# Nanobody swaps against a Micrococcales GrpB family protein

Target, a GrpB family protein from Micrococcales: MIELSGHRTEWAEAFRLEAARLTAALHTEVDAIEHIGSTAVPGLVAKPIIDLAARASDGTDPRALGPLLVELGYDPKPAGPTTHAVYARSDGSRRTHLLHVFTADDWEHCNQRLFRDKLLHDASAVRRYQDLKLGLAAAHDDGRAYTAAKLPLIEELLNEERAARGLPPTTAWDK

Starting nanobody, numbered sequentially along the chain: QVQLQESGGGLVQPGGSLRLSCAASGTIFRFPIMGWYRQAPGKERELVASISSSGYTRYAESVEGRFTISRDNVKNTLYLQMNSLKPEDTAMYYCRDAYEDSWGQGTQVTVSS

Predicted structure:
Amino acid sequence: MIELSGHRTEWAEAFRLEAARLTAALHTEVDAIEHIGSTAVPGLVAKPIIDLAARASDGTDPRALGPLLVELGYDPKPAGPTTHAVYARSDGSRRTHLLHVFTADDWEHCNQRLFRDKLLHDASAVRRYQDLKLGLAAAHDDGRAYTAAKLPLIEELLNEERAARGLPPTTAWDK
Amino acid sequence: QVQLQESGGGLVQPGGSLRLSCAASGTIFRFPIMGWYRQAPGKERELVASISSSGYTRYAESVEGRFTISRDNVKNTLYLQMNSLKPEDTAMYYCRDAYEDSWGQGTQVTVSS
């Protein structure tokens, strides 16, 4: 069952608290942290998981941060995307945070920040995406089917933002 | 909750310039998108300009070429340089953070001879 929460203003505070923890521990390894994903968008239903994006400093390998991040409760996500590093923090069996780490070269136009920005400035896009998520969750598809069914709309909205910025379209979406 | 504080408004003659600033307090992270909005008496609040953390800008057609939005990501400070001001630019100008949907108190800009 896919469980979605209505948007909670506490998610911005949860992000700020975690960003402070990460900054303190990784101040030489990362030089920017932003809130991404559905919990970063006011008015959008989401699974209550805080997604963070971090930019690795020059010379830092995003995939080599595991030893530092284990002290903060993060483990590498080995089945994650190939385009950047992902680390997960859980409370017991419940995922609470996902940290996405990008090289400086990949940071500027990473899909996660572009998609977040599209939703932050386009209320119609938020309504379309929310309606799709609620409809798919009600169909009681498993998590894999739910994610796959969202991809066509995500790609459409992402490519609208890319076009607005003069970027070529992409068919790549990494979760 | 972040607090936004605008400054730089005032009275100016047509053709003049003003620079608005918006300081964000209580935050250590970069805002994804910030913007300036304005509201003239009897009108709805309208977007003037916005800028992403990557520096991508959007402008209302009525101000394009005359106004320039910029930001300092280290200080989370937003600026609006307003040149060639017209009486039609008279309005209360508001800073907005799209991430928390936060608004400042506003700063008055009045363009009159």

All structures and binding effects here are predictions drawn from modelled interfaces, not measurements.

## I33V

Computed binding goes down with I33V in CDR1. The isoleucine rests against target D117 and H121, whereas the shorter valine meets D117 and L120 and misses H121. Binder S54 also loses its hydrogen bond to target R113. This helical face may need a side chain with more reach, and the starting design remains the incumbent.

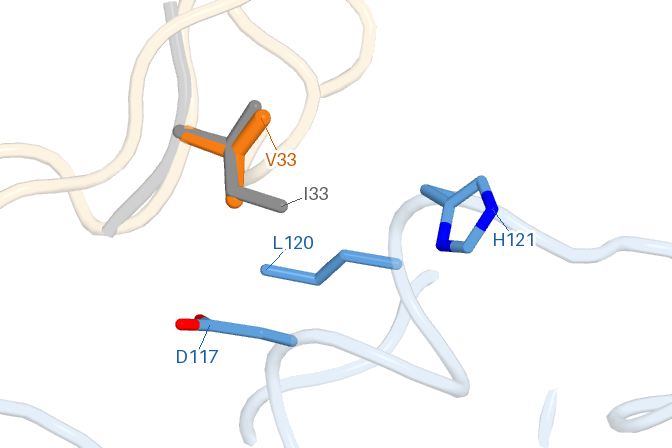
I33V beside target D117, L120 and H121, with the old side chain in gray, the new one in orange and target residues in blue. Only one of the repeated predictions is pictured each time, with dashes for its possible hydrogen bonds; a bond that most other predictions lack is treated as absent in the text.

## R58F

R58F in CDR2 sends computed binding sharply down, and the swap is dropped. The arginine lies against target H121, hydrogen-bonds to it and forms a salt bridge with target E161. Phenylalanine can supply neither polar interaction, a likely reason the mutant has no reliably modelled placement.

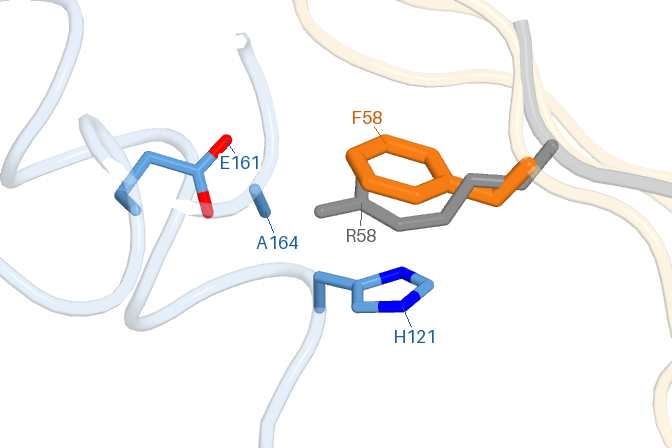
R58F with target H121, E161 and A164.

## S52R

With S52R, also in CDR2, computed binding falls steeply. The serine only grazes target D117 and R165, and the mutant cannot be placed with confidence. A long cation may crowd the site or repel R165, though there are no dependable new contacts to confirm this. The serine stays.

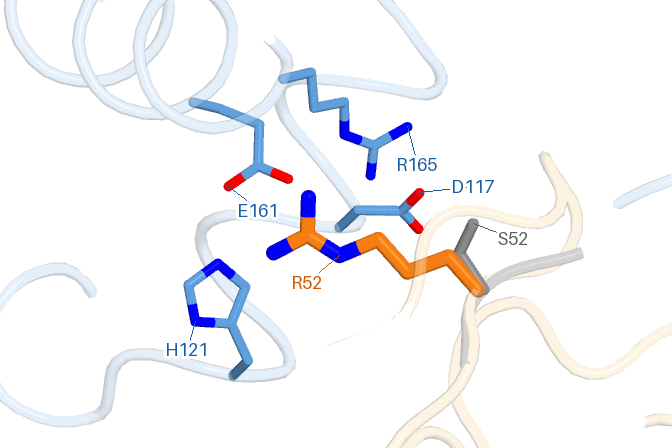
S52R, laid onto the incumbent's pose, with target D117, H121, E161 and R165.

## I33Y+A98M

Computed binding goes up with I33Y+A98M, and this mutant becomes the incumbent. In CDR1, Y33 keeps the isoleucine's contacts with target D117 and H121 and adds L120, which binder P32 stops touching. In CDR3, M98 just brushes target P42 and L120, as the alanine does. A broad ring spanning the helical face is a plausible source of the gain, but the swaps arrive together and neither can take sole credit.

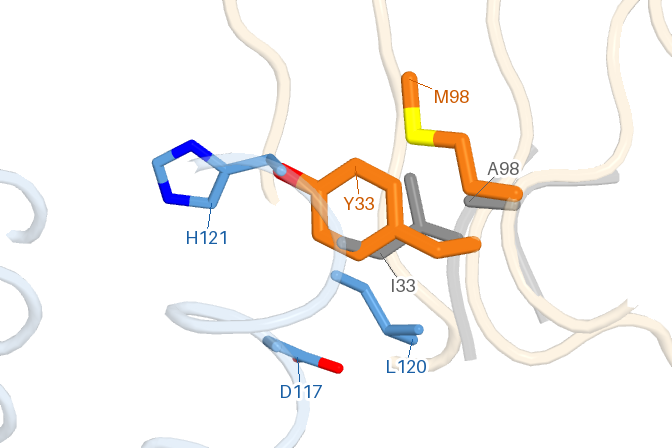
I33Y+A98M with target D117, L120 and H121.

## D101H

D101H in CDR3 brings a large drop in computed binding and is set aside. Both side chains sit against target P42, so the contacts do not explain the result. The negative charge might matter for the loop's shape or for longer-range attraction.

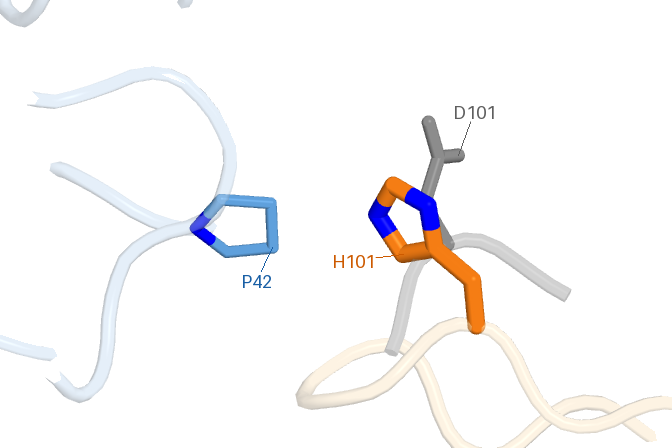
D101H next to target P42.

## F29W+S53W

Computed binding holds about level with F29W+S53W. In CDR1, W29 extends the phenylalanine's footprint from target R16 and A19 to include F15 and A20. In CDR2, W53 trades the serine's hydrogen bonds to target E34 and R113 for contact with E34, R116 and L120, while binder M98 gains target H121. Added surface may offset the lost polar bonds. Neither swap is carried forward.

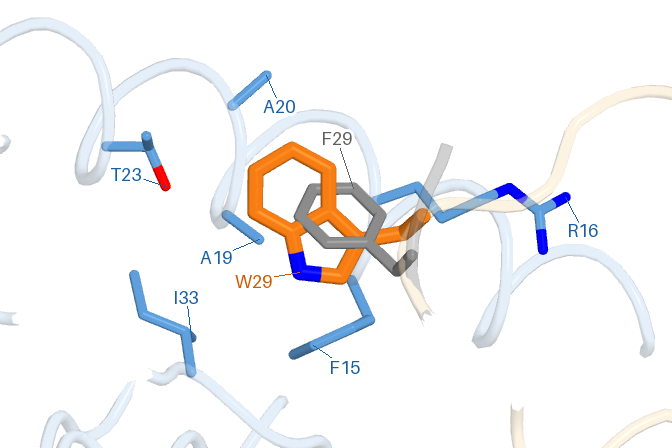
F29W, from the F29W+S53W mutant, with target F15, R16, A19, A20, T23 and I33.

## R30V

R30V in CDR1 raises computed binding and joins the incumbent. Neither residue holds a lasting contact with the target, so no direct interaction accounts for the rise. In the starting design, R30 lies against target A32 and near the like-charged R55, so removing the charge may ease repulsion. Valine could also change how the loop sits.

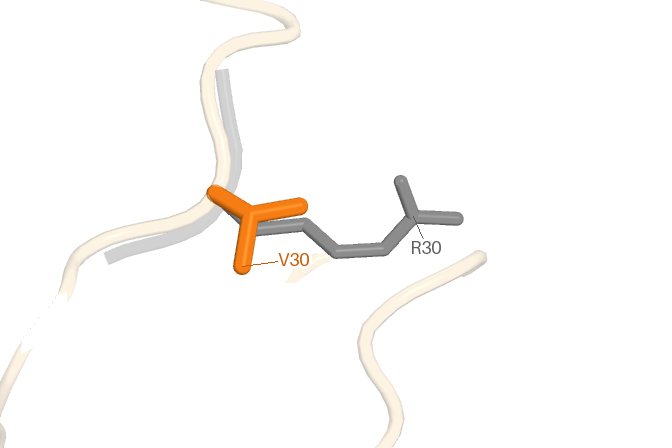
R30V, with no target residue near enough to be drawn.

## Y33F

Computed binding goes far down with Y33F, so the tyrosine is retained. Both rings cover target D117, L120 and H121, and these contacts cannot tell them apart. The chemical difference is only the hydroxyl, which plausibly suits the polar setting beside D117. Bulk alone appears insufficient at this CDR1 position.

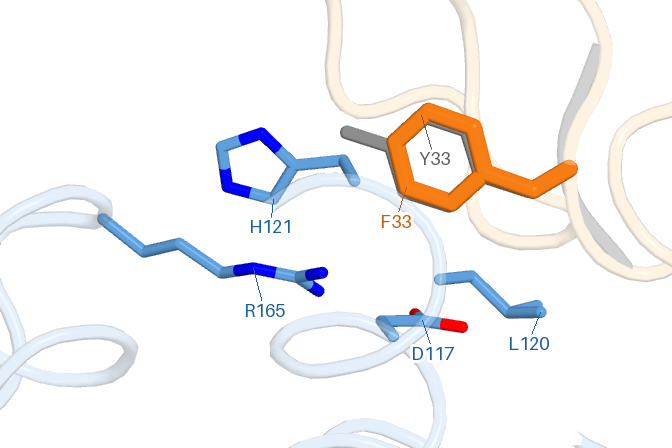
Y33F with target D117, L120, H121 and R165.

## S53N

S53N in CDR2 lowers computed binding and is not kept. Serine hydrogen-bonds to both target E34 and R113, while asparagine holds only E34. Binder E100 also loses contact with target A12. The amide may give up the R113 bond without adding the compensating surface that tryptophan offers in F29W+S53W.

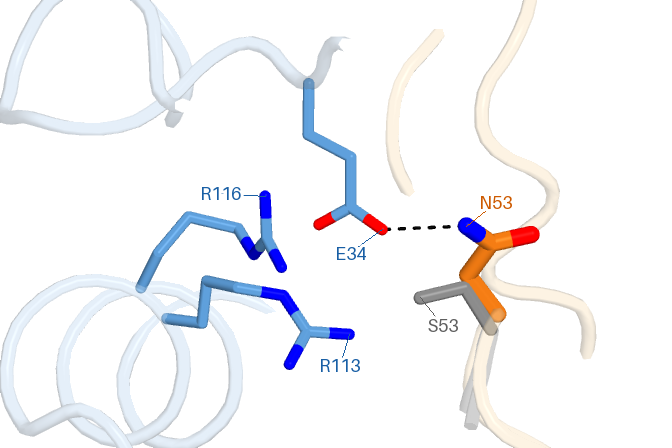
S53N with target E34, R113 and R116.

## P32L

Computed binding rises with P32L in CDR1, giving a new incumbent. The proline leans on target R116, but the leucine merely skims R16, and the nanobody shifts its pose. Binder T27 gains a hydrogen bond to target R16, and binder F31 settles against target F15 and A19. In exchange, CDR2 loses hydrogen bonds from S53 to target R113, from Y56 to the target A164 backbone and from R58 to target H121.

The benefit looks indirect: removing proline's backbone constraint may let CDR1 fit the target helix around R16 more closely.

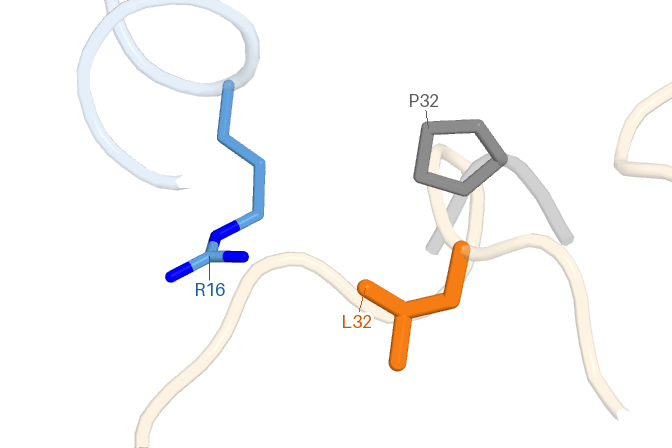
P32L near target R16, with the previous binder laid onto the new pose.

## F31Y+R58L

For F31Y+R58L, computed binding drops heavily, and the incumbent stands. In CDR1, Y31 preserves the ring's contacts with target F15, R16, A19 and A20 and adds hydrogen bonds to T23 and the A19 backbone. In CDR2, L58 loses the salt bridge to target E161 and hardly reaches H121, although it also removes a positive charge near target R165. Binder S52 gains a hydrogen bond to target E34, while binder D97 loses its salt bridge to target R16.

Given R58F, losing the arginine is the likelier cause, but F31Y is never tested alone.

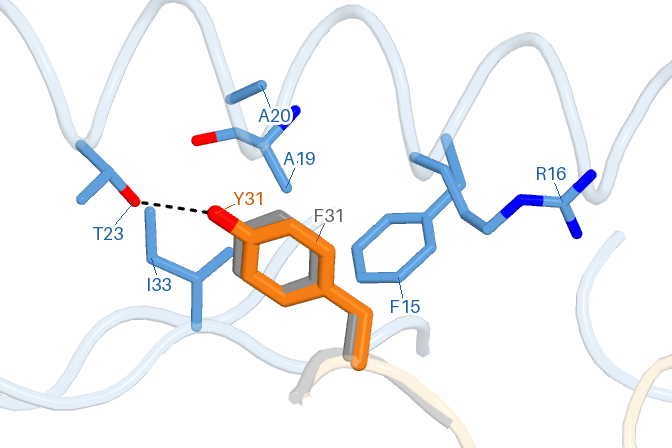
F31Y, from the F31Y+R58L mutant, with target F15, R16, A19, A20, T23 and I33.

## Y56R

Y56R in CDR2 takes computed binding down. The tyrosine lies along target R165 and hydrogen-bonds to it. The arginine still touches R165 and reaches target E108, forming a salt bridge and a hydrogen bond to its backbone. Binder S52 and S53 gain hydrogen bonds to target E34 and the target I33 backbone, respectively. However, the new charge sits near target R113 and R165, and repulsion may outweigh these gains. The tyrosine stays.

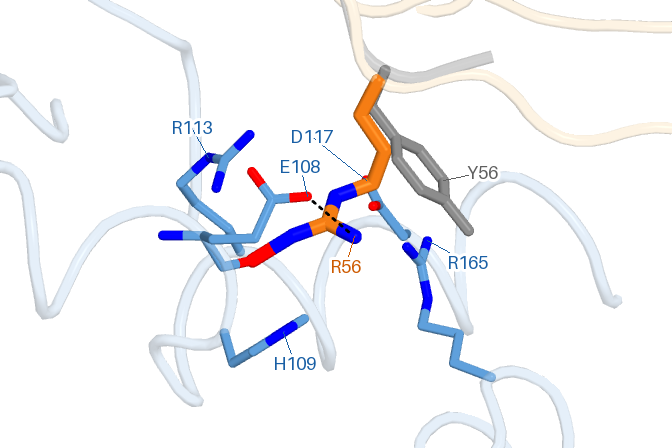
Y56R with target E108, H109, R113, D117 and R165.

## D97G+Y99L

Computed binding goes down a long way with D97G+Y99L in CDR3, and both swaps are discarded. Glycine forfeits the aspartate's salt bridge to target R16. Y99 rests on target H35, A40 and L120 and hydrogen-bonds to R116 and the H35 backbone, whereas leucine only contacts R116 and L120.

The pose moves, and binder F31 leaves target F15, A19 and A20. New contacts from binder F29 to target F15 and binder L32 to target E34, plus a restored hydrogen bond from binder S53 to target R113, evidently do not compensate. Either swap could be responsible.

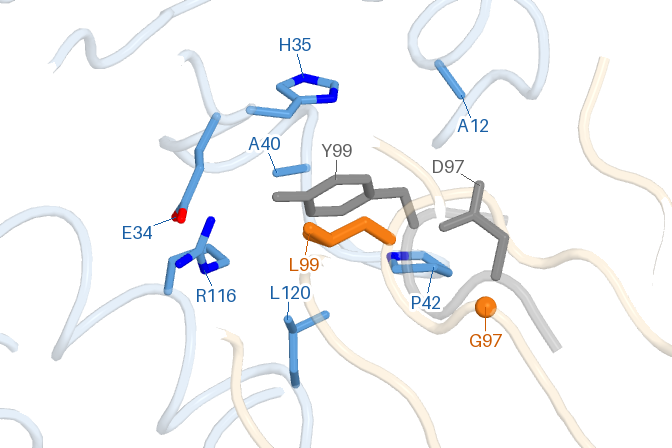
D97G+Y99L with target A12, E34, H35, A40, P42, R116 and L120.

## S52D+Y99K

S52D+Y99K also cuts computed binding severely and is left behind. In CDR2, the serine lightly touches target E34 and R113, while aspartate forms a salt bridge with target R165 but sits near the like-charged D117. In CDR3, K99 keeps contact with target H35, A40 and L120 and hydrogen-bonds to H35, but loses the bond to R116.

The pose shifts. Binder Y56 and R58 regain their hydrogen bonds to the target A164 backbone and H121, and binder D101 meets target P42. Meanwhile binder T27 loses its bond to target R16, and binder F31 slips off target F15 and A19. The swaps cannot be separated, though together with S52R the result suggests that position 52 takes either charge poorly.

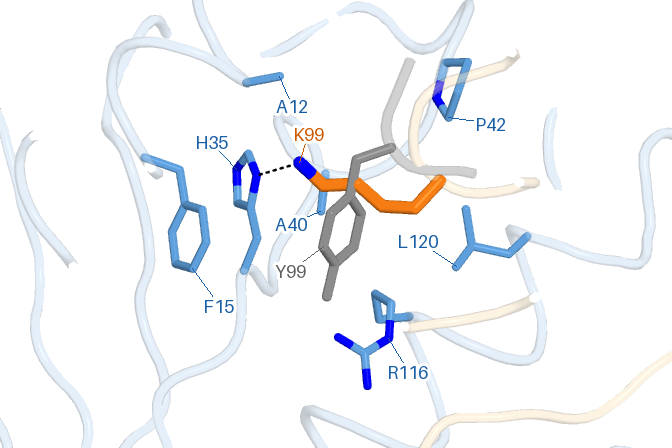
Y99K, from the S52D+Y99K mutant, with target A12, F15, H35, A40, P42, R116 and L120.

## I28K

Computed binding is essentially unchanged by I28K in CDR1. Both residues rest against target R16, and lysine's hydrocarbon stem may stand in for isoleucine while its charge points away. The incumbent keeps I28.

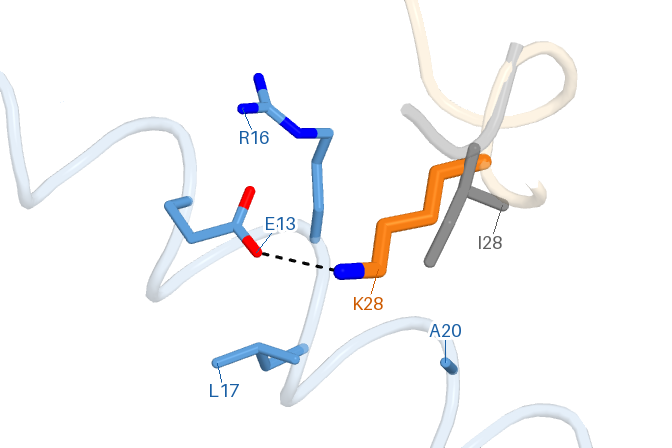
I28K with target E13, R16, L17 and A20.

## The final design

The best design carries R30V+P32L+I33Y+A98M. Its computed binding is far above that of the start, and its interface is modelled with confidence.

Final nanobody: QVQLQESGGGLVQPGGSLRLSCAASGTIFVFLYMGWYRQAPGKERELVASISSSGYTRYAESVEGRFTISRDNVKNTLYLQMNSLKPEDTAMYYCRDMYEDSWGQGTQVTVSS

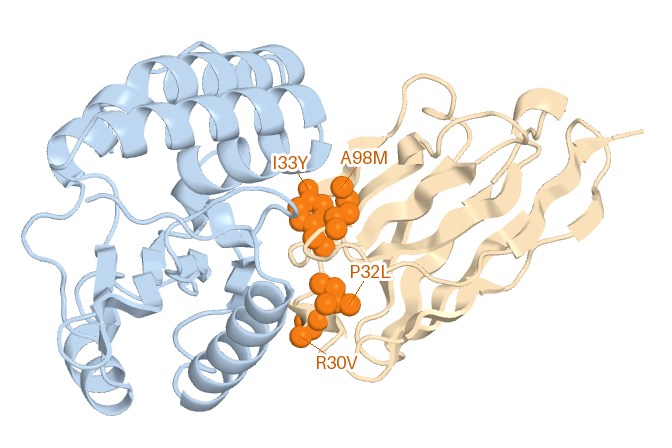
The final complex, with the target in pale blue, the nanobody in pale orange and the side chains that differ from the start as orange spheres.

## What this target wants from a binder

The predictions favor tyrosine at binder position 33, covering target R116, D117, L120 and H121. In the final model it also hydrogen-bonds to D117, with binder M98 alongside on target L120 and H121. Elsewhere in CDR1, they favor valine over arginine at 30 and leucine over proline at 32, in a pose that lays the F31 ring against target F15, R16, A19 and A20. Position 28 tolerates lysine.

In CDR2, the models favor arginine at 58 for target E161 and H121, neutral tyrosine at 56 beside target R165, and small hydroxyl side chains at 53 and 54 around target E34. In CDR3, the best model pairs acidic D97 and E100 with target R16 and sets Y99 among target H35, A40, R116 and L120, although 97 and 99 are changed only in double mutants and 100 is untested.

Predicted binding suffers with phenylalanine at 33, hydrophobic replacements at 58, charge at 52, asparagine at 53, arginine at 56 and histidine at 101. A new salt bridge is no assurance of a predicted gain when it also brings the side chain near a like charge on the target.